User: What surface does this nanobody cover on its target, an ARC6/PARC6 family protein from Romeriopsis navalis?

Target: MNKATAQNVLQFWFAAKKAAFGPSHNTTKLAEILTEPRLSDWRSESIGAKQEALIIAYEHEMEVRAVEVDPDNPDQATITAFVREQRTYTKEDSPIDDRTDELVLNYSVVREAGQWKIKNW

Starting binder: DVQLQESGGGLVQAGGSLRLSCAASGSLFSFNTKGWWRQAPGKEREFVARINRIGITYLADSVKGRFTISIDSAENTLALQMNRLKPEDTAVYYCFAQSGTEYWGQGTQVTVSS

Advisor: It covers neighbouring helices and strands, where aromatic and aliphatic side chains lie among charged ones. All structures and binding outcomes here are computed, not measured. Numbering runs sequentially along each chain, without an antibody scheme.

User: The starting binder is our baseline. Its Ser27, in CDR1, hydrogen-bonds to target Trp121's backbone, and Gly55, in CDR2, uses its backbone to bond to target Tyr89. After S27A and G55D, does it bind more or less avidly?

Advisor: Less avidly, by prediction, with no reliable placement. Alanine lacks the hydroxyl and aspartate restricts the backbone, so either could be responsible.

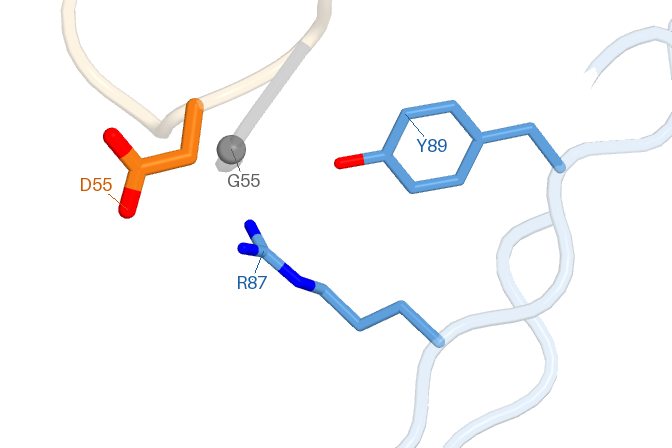
G55D near target Arg87 and Tyr89, with old side chains gray, new ones orange and target residues blue. Each close-up shows one of several predicted models, with close polar atoms joined by dashes; only those that persist from model to model count as bonds in the text.

User: Thr57, in CDR2, lies against target Arg99 and hydrogen-bonds to it. Does T57A reduce affinity?

Advisor: Yes, predicted affinity falls and the docking becomes uncertain. This arrangement probably relies on threonine's hydroxyl or bulk.

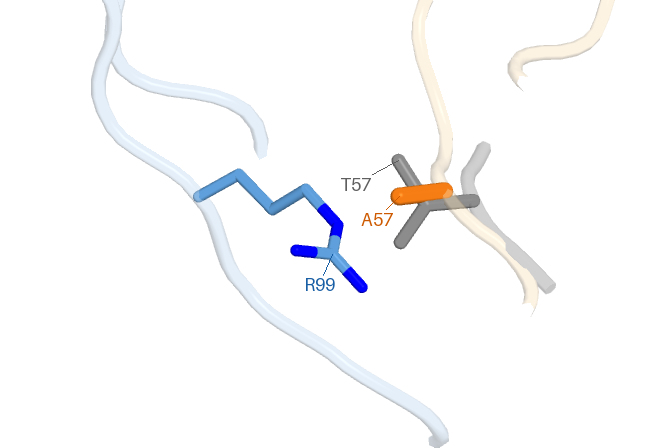
T57A overlaid on the baseline pose, beside target Arg99.

User: Phe29, in CDR1, rests on target Leu105 and Trp121, and Ser27 bonds to the latter. Which way would S27F with F29D move binding?

Advisor: Sharply downward in the prediction, with no dependable pose. Putting a charge on a hydrophobic patch is plausibly costly, though the serine's hydroxyl goes too.

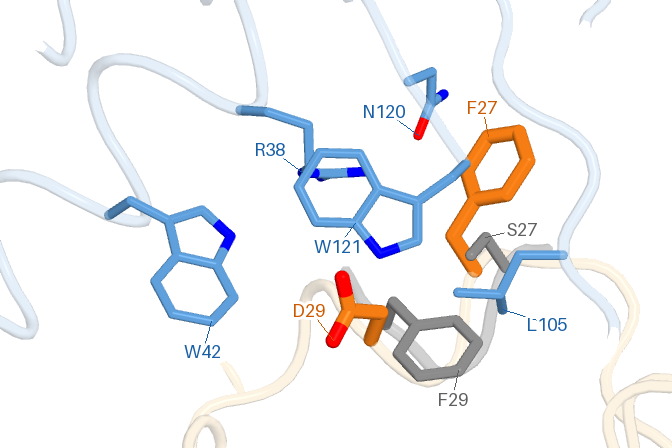
S27F and F29D overlaid on the baseline pose, near target Leu105 and Trp121.

User: Asn32, in CDR1, has no lasting target contact. Would N32R bind any differently?

Advisor: Yes, it is predicted to bind more strongly, and becomes the baseline. Arg32 only grazes target Glu45, while binder Arg53 no longer sits close to target Arg38. Reduced repulsion and a positive charge near an acidic patch may both help.

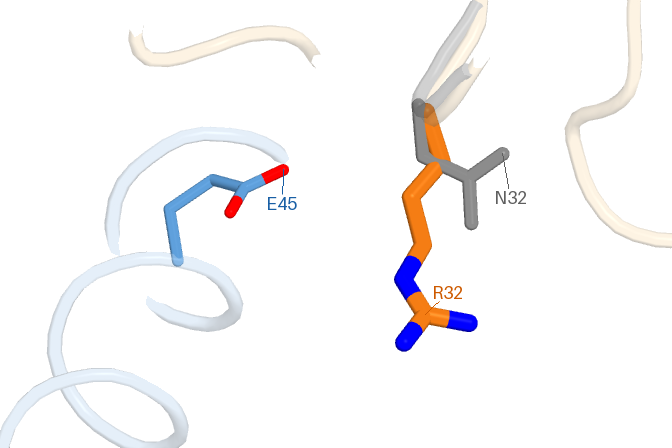
N32R beside target Glu45.

User: Ile54, in CDR2, nestles against target Phe21, Trp42, Glu45 and Ile56, its backbone bonded to Tyr89. Phe29 still meets Leu105 and Trp121. After F29Y and I54F, does binding go down?

Advisor: Yes, predicted binding drops steeply, and no convincing pose emerges. Either enlarged side chain might crowd its site.

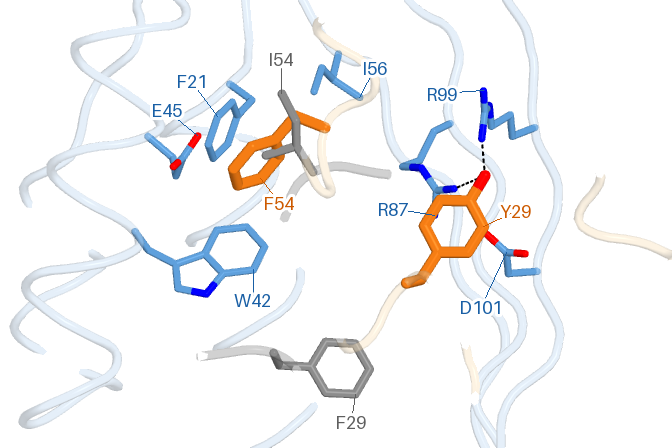
F29Y and I54F, with target residues including Phe21, Trp42 and Ile56.

User: With Ile54 in that pocket and Thr57 on target Arg99, is a mutant carrying I54F and T57S more or less avid?

Advisor: Much less avid, the prediction suggests, and its position is unresolved. Serine keeps a hydroxyl, so I suspect the bulky ring, but neither swap is isolated.

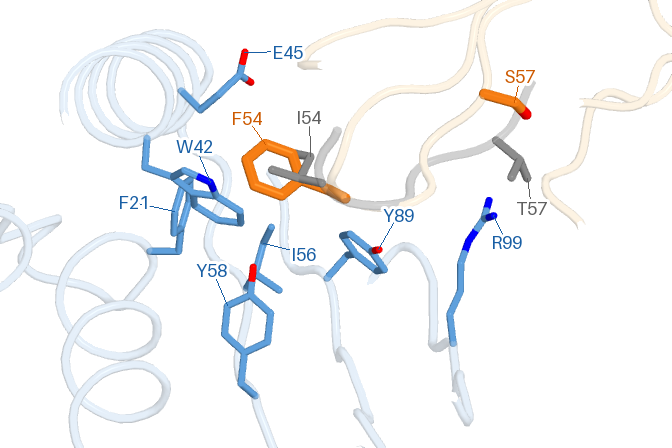
I54F and T57S near target Phe21, Trp42 and Arg99.

User: Does F29Y alone, at the contact with target Leu105 and Trp121, reduce affinity?

Advisor: Yes, computed affinity falls heavily, with no trustworthy docking. In this arrangement, the added hydroxyl may lack room or a partner.

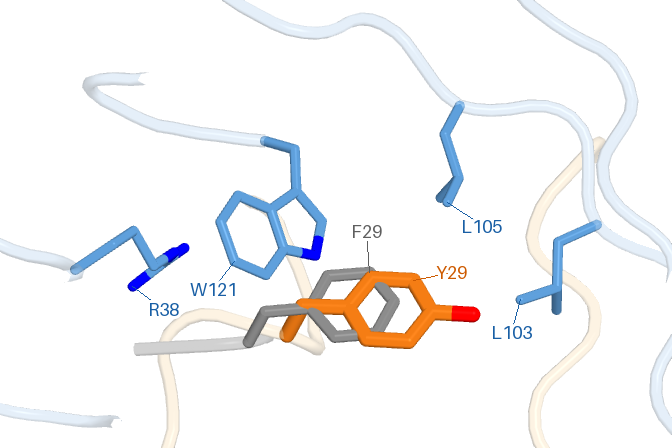
F29Y near target Leu103, Leu105 and Trp121.

User: Arg53, in CDR2, lies on target Trp42 and forms salt bridges with Asp41 and Glu45. Gln98, in CDR3, has no stable contact. Where would R53F with Q98E take binding?

Advisor: Upward, as modelled, making this the baseline. Phe53 covers the same residues without salt bridges, and Glu98 stays unengaged. The binder shifts: its Phe29 leaves target Leu105 and Trp121 for Asp101 and Leu103, Ser27 loses its bond, and Ser30's backbone bonds to target Arg38. Aromatic packing on Trp42 may explain the gain, though Q98E could contribute.

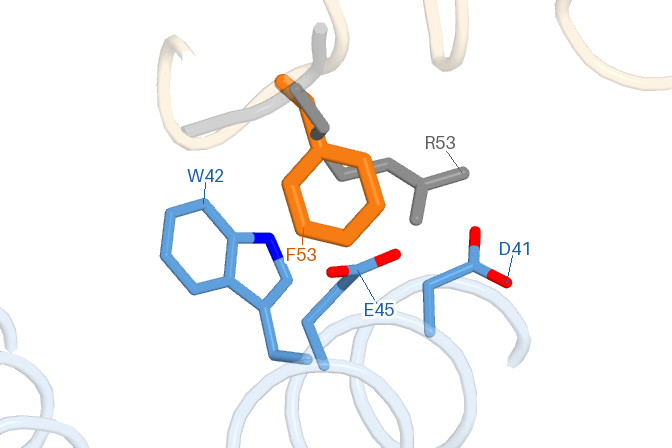
R53F against target Asp41, Trp42 and Glu45.

User: With Phe29 now on target Asp101 and Leu103, would F29Y bind any differently from this baseline?

Advisor: Yes, more strongly by prediction, and it is carried forward. Tyr29 hydrogen-bonds to target Glu85 and lies against Leu103, Leu105 and Trp121. The shift apparently brings a partner within the hydroxyl's reach, so a previously damaging swap now helps.

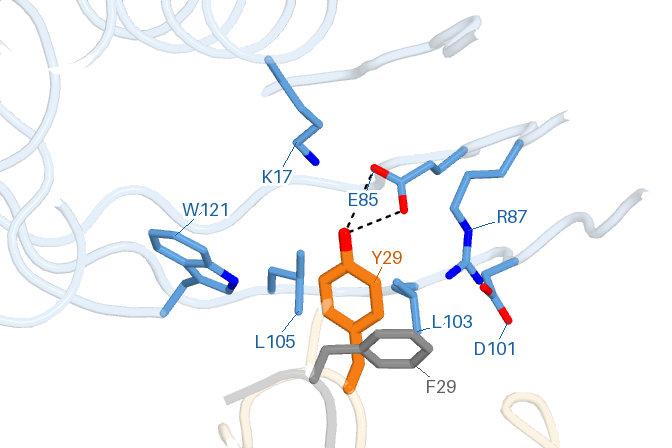
F29Y among target Glu85, Leu103, Leu105 and Trp121.

User: Neither Phe31, in CDR1, nor Thr57 now touches the target consistently. After F31M and T57S, does binding go down?

Advisor: No, predicted binding rises, giving a new baseline. Neither new side chain makes steady contact, but a backbone bond to target Arg99 passes from binder Gly55 to framework Ile71. The contacts offer no clear explanation.

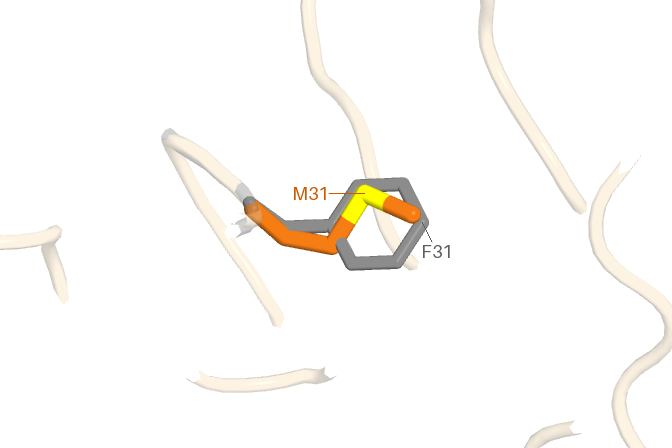
F31M, with no target residue close enough to draw.

User: Ser30, in CDR1, bonds to target Arg38 and to Trp121's backbone, and rests on Trp121. Phe53 covers Asp41, Trp42 and Glu45. More or less avid after S30K and F53Y?

Advisor: Far less avid, in the model. Lys30 still touches Trp121 but loses the hydrogen bonds, Tyr53 bonds to Arg38 and leaves Trp42, and Tyr29 comes off Trp121. Poorer packing on the target's tryptophans is a likely cause, though the blame cannot be divided.

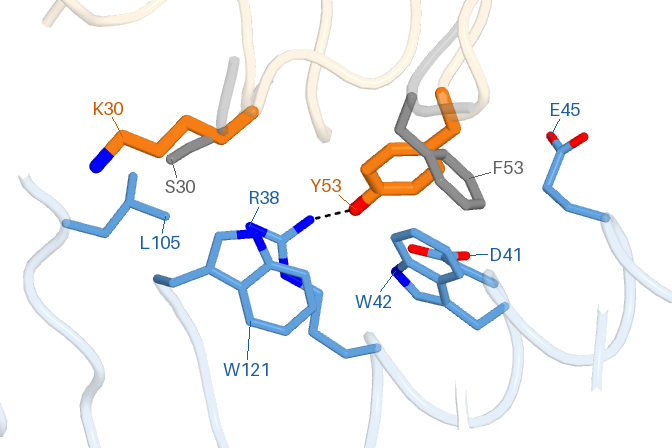
S30K and F53Y near target Arg38, Trp42 and Trp121.

User: Asn52, in CDR2, just brushes target Glu45. Does N52P reduce affinity?

Advisor: Yes, it is expected to. Pro52 also brushes Glu45. The backbones of Phe53 and Ile54 gain bonds to target Arg87, and binder Tyr58 bonds to target Glu52, but Ile54 loses Trp42. Proline may reshape the loop, sacrificing packing that matters more than the added bonds.

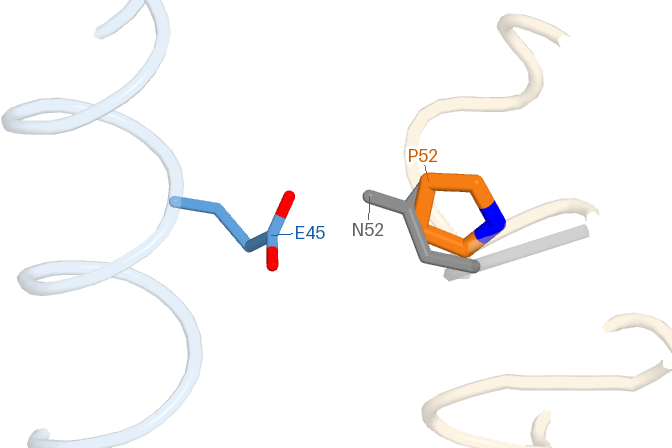
N52P beside target Glu45.

User: Ser27 now only skims target Leu105. In which direction would S27D move binding?

Advisor: Downward, according to the prediction. Asp27 skims Leu105 too, but Tyr29 loses target Trp121. A charge beside this hydrophobic patch may unsettle the loop.

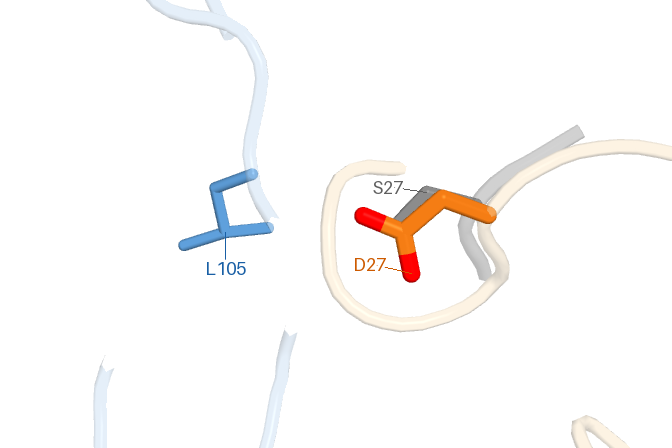
S27D beside target Leu105.

User: Tyr29 bonds to target Glu85 and contacts Leu103, Leu105 and Trp121, while Phe53 covers Asp41, Trp42 and Glu45. Would Y29V with F53L bind differently?

Advisor: Yes, far more weakly as computed, with no credible placement. Smaller aliphatic groups probably cannot span the rings' surfaces, and valine cannot bond to Glu85. Either swap could dominate.

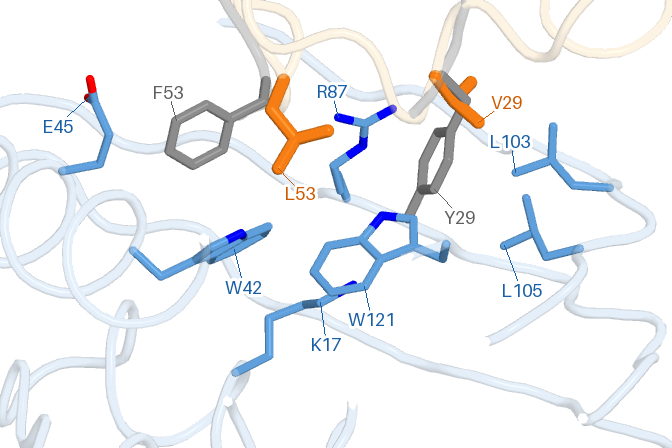
Y29V and F53L overlaid on the baseline pose, near target Trp42, Leu105 and Trp121.

User: Tyr29 keeps those contacts, and Ile54 still occupies the pocket by target Phe21 and Trp42. After Y29K and I54R, does binding go down?

Advisor: Yes, predicted binding plunges, leaving the pose uncertain. Both swaps bring charges into largely hydrophobic sites, which presumably costs too much desolvation.

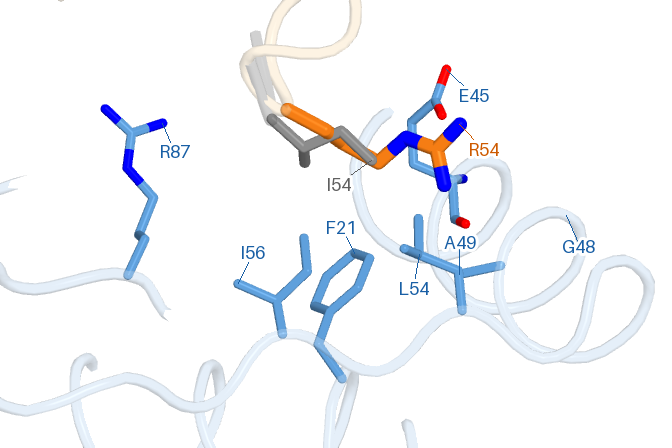
I54R overlaid on the baseline pose, near target Phe21, Glu45 and Ile56.

User: Ser30 links target Arg38 and Trp121, and binder Ile56, in CDR2, leans on target Leu54 and Tyr89. More or less avid after S30R and I56L?

Advisor: Less avid, the modelling suggests. Those contacts survive, and framework Ser73 gains a bond to target Arg99, but Arg30 sits close to Arg38. Repulsion is plausible, although I56L may share the cost.

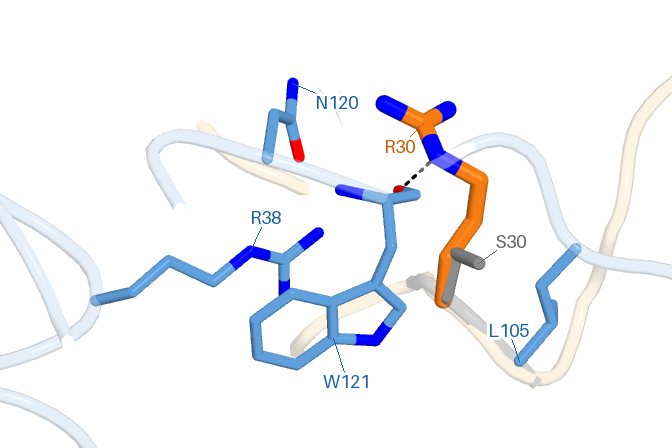
S30R near target Arg38 and Trp121.

User: Which mutant comes out best?

Advisor: The one carrying F29Y, F31M, N32R, R53F, T57S and Q98E. It is predicted to bind far better than the start, with a confidently modelled interface.

Final binder: DVQLQESGGGLVQAGGSLRLSCAASGSLYSMRTKGWWRQAPGKEREFVARINFIGISYLADSVKGRFTISIDSAENTLALQMNRLKPEDTAVYYCFAESGTEYWGQGTQVTVSS

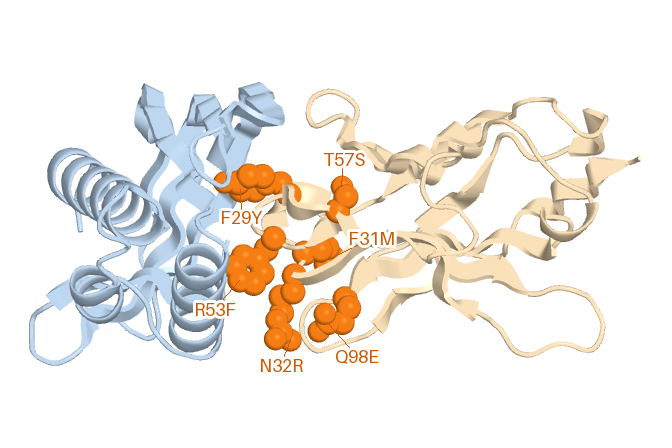
The final complex, with the target pale blue, the binder pale orange and changed side chains as orange spheres.

User: What does this target want from a binder?

Advisor: The predictions favor packing on its hydrophobic patches, with polar partners at the edges. In CDR1, that means Tyr29 on target Leu103, Leu105 and Trp121, provided the pose lets it reach Glu85. Small Ser30 fits by target Arg38 and Trp121, and Arg32 ends up salt-bridged to target Asp41.

In CDR2, they favor Phe53 over target Trp42, compact Ile54 in the pocket by Phe21, and Ile56 against Leu54 and Tyr89. The framework adds Ile71's backbone bond to target Arg99 and Ser73's contacts with Asp101 and Leu103.

They disfavor aspartate at binder position 27 and proline at 52. On evidence from paired swaps only, they also discourage charges at 29 or 54, long basic side chains at 30, a ring at 54, and shrinking the aromatics at 29 and 53.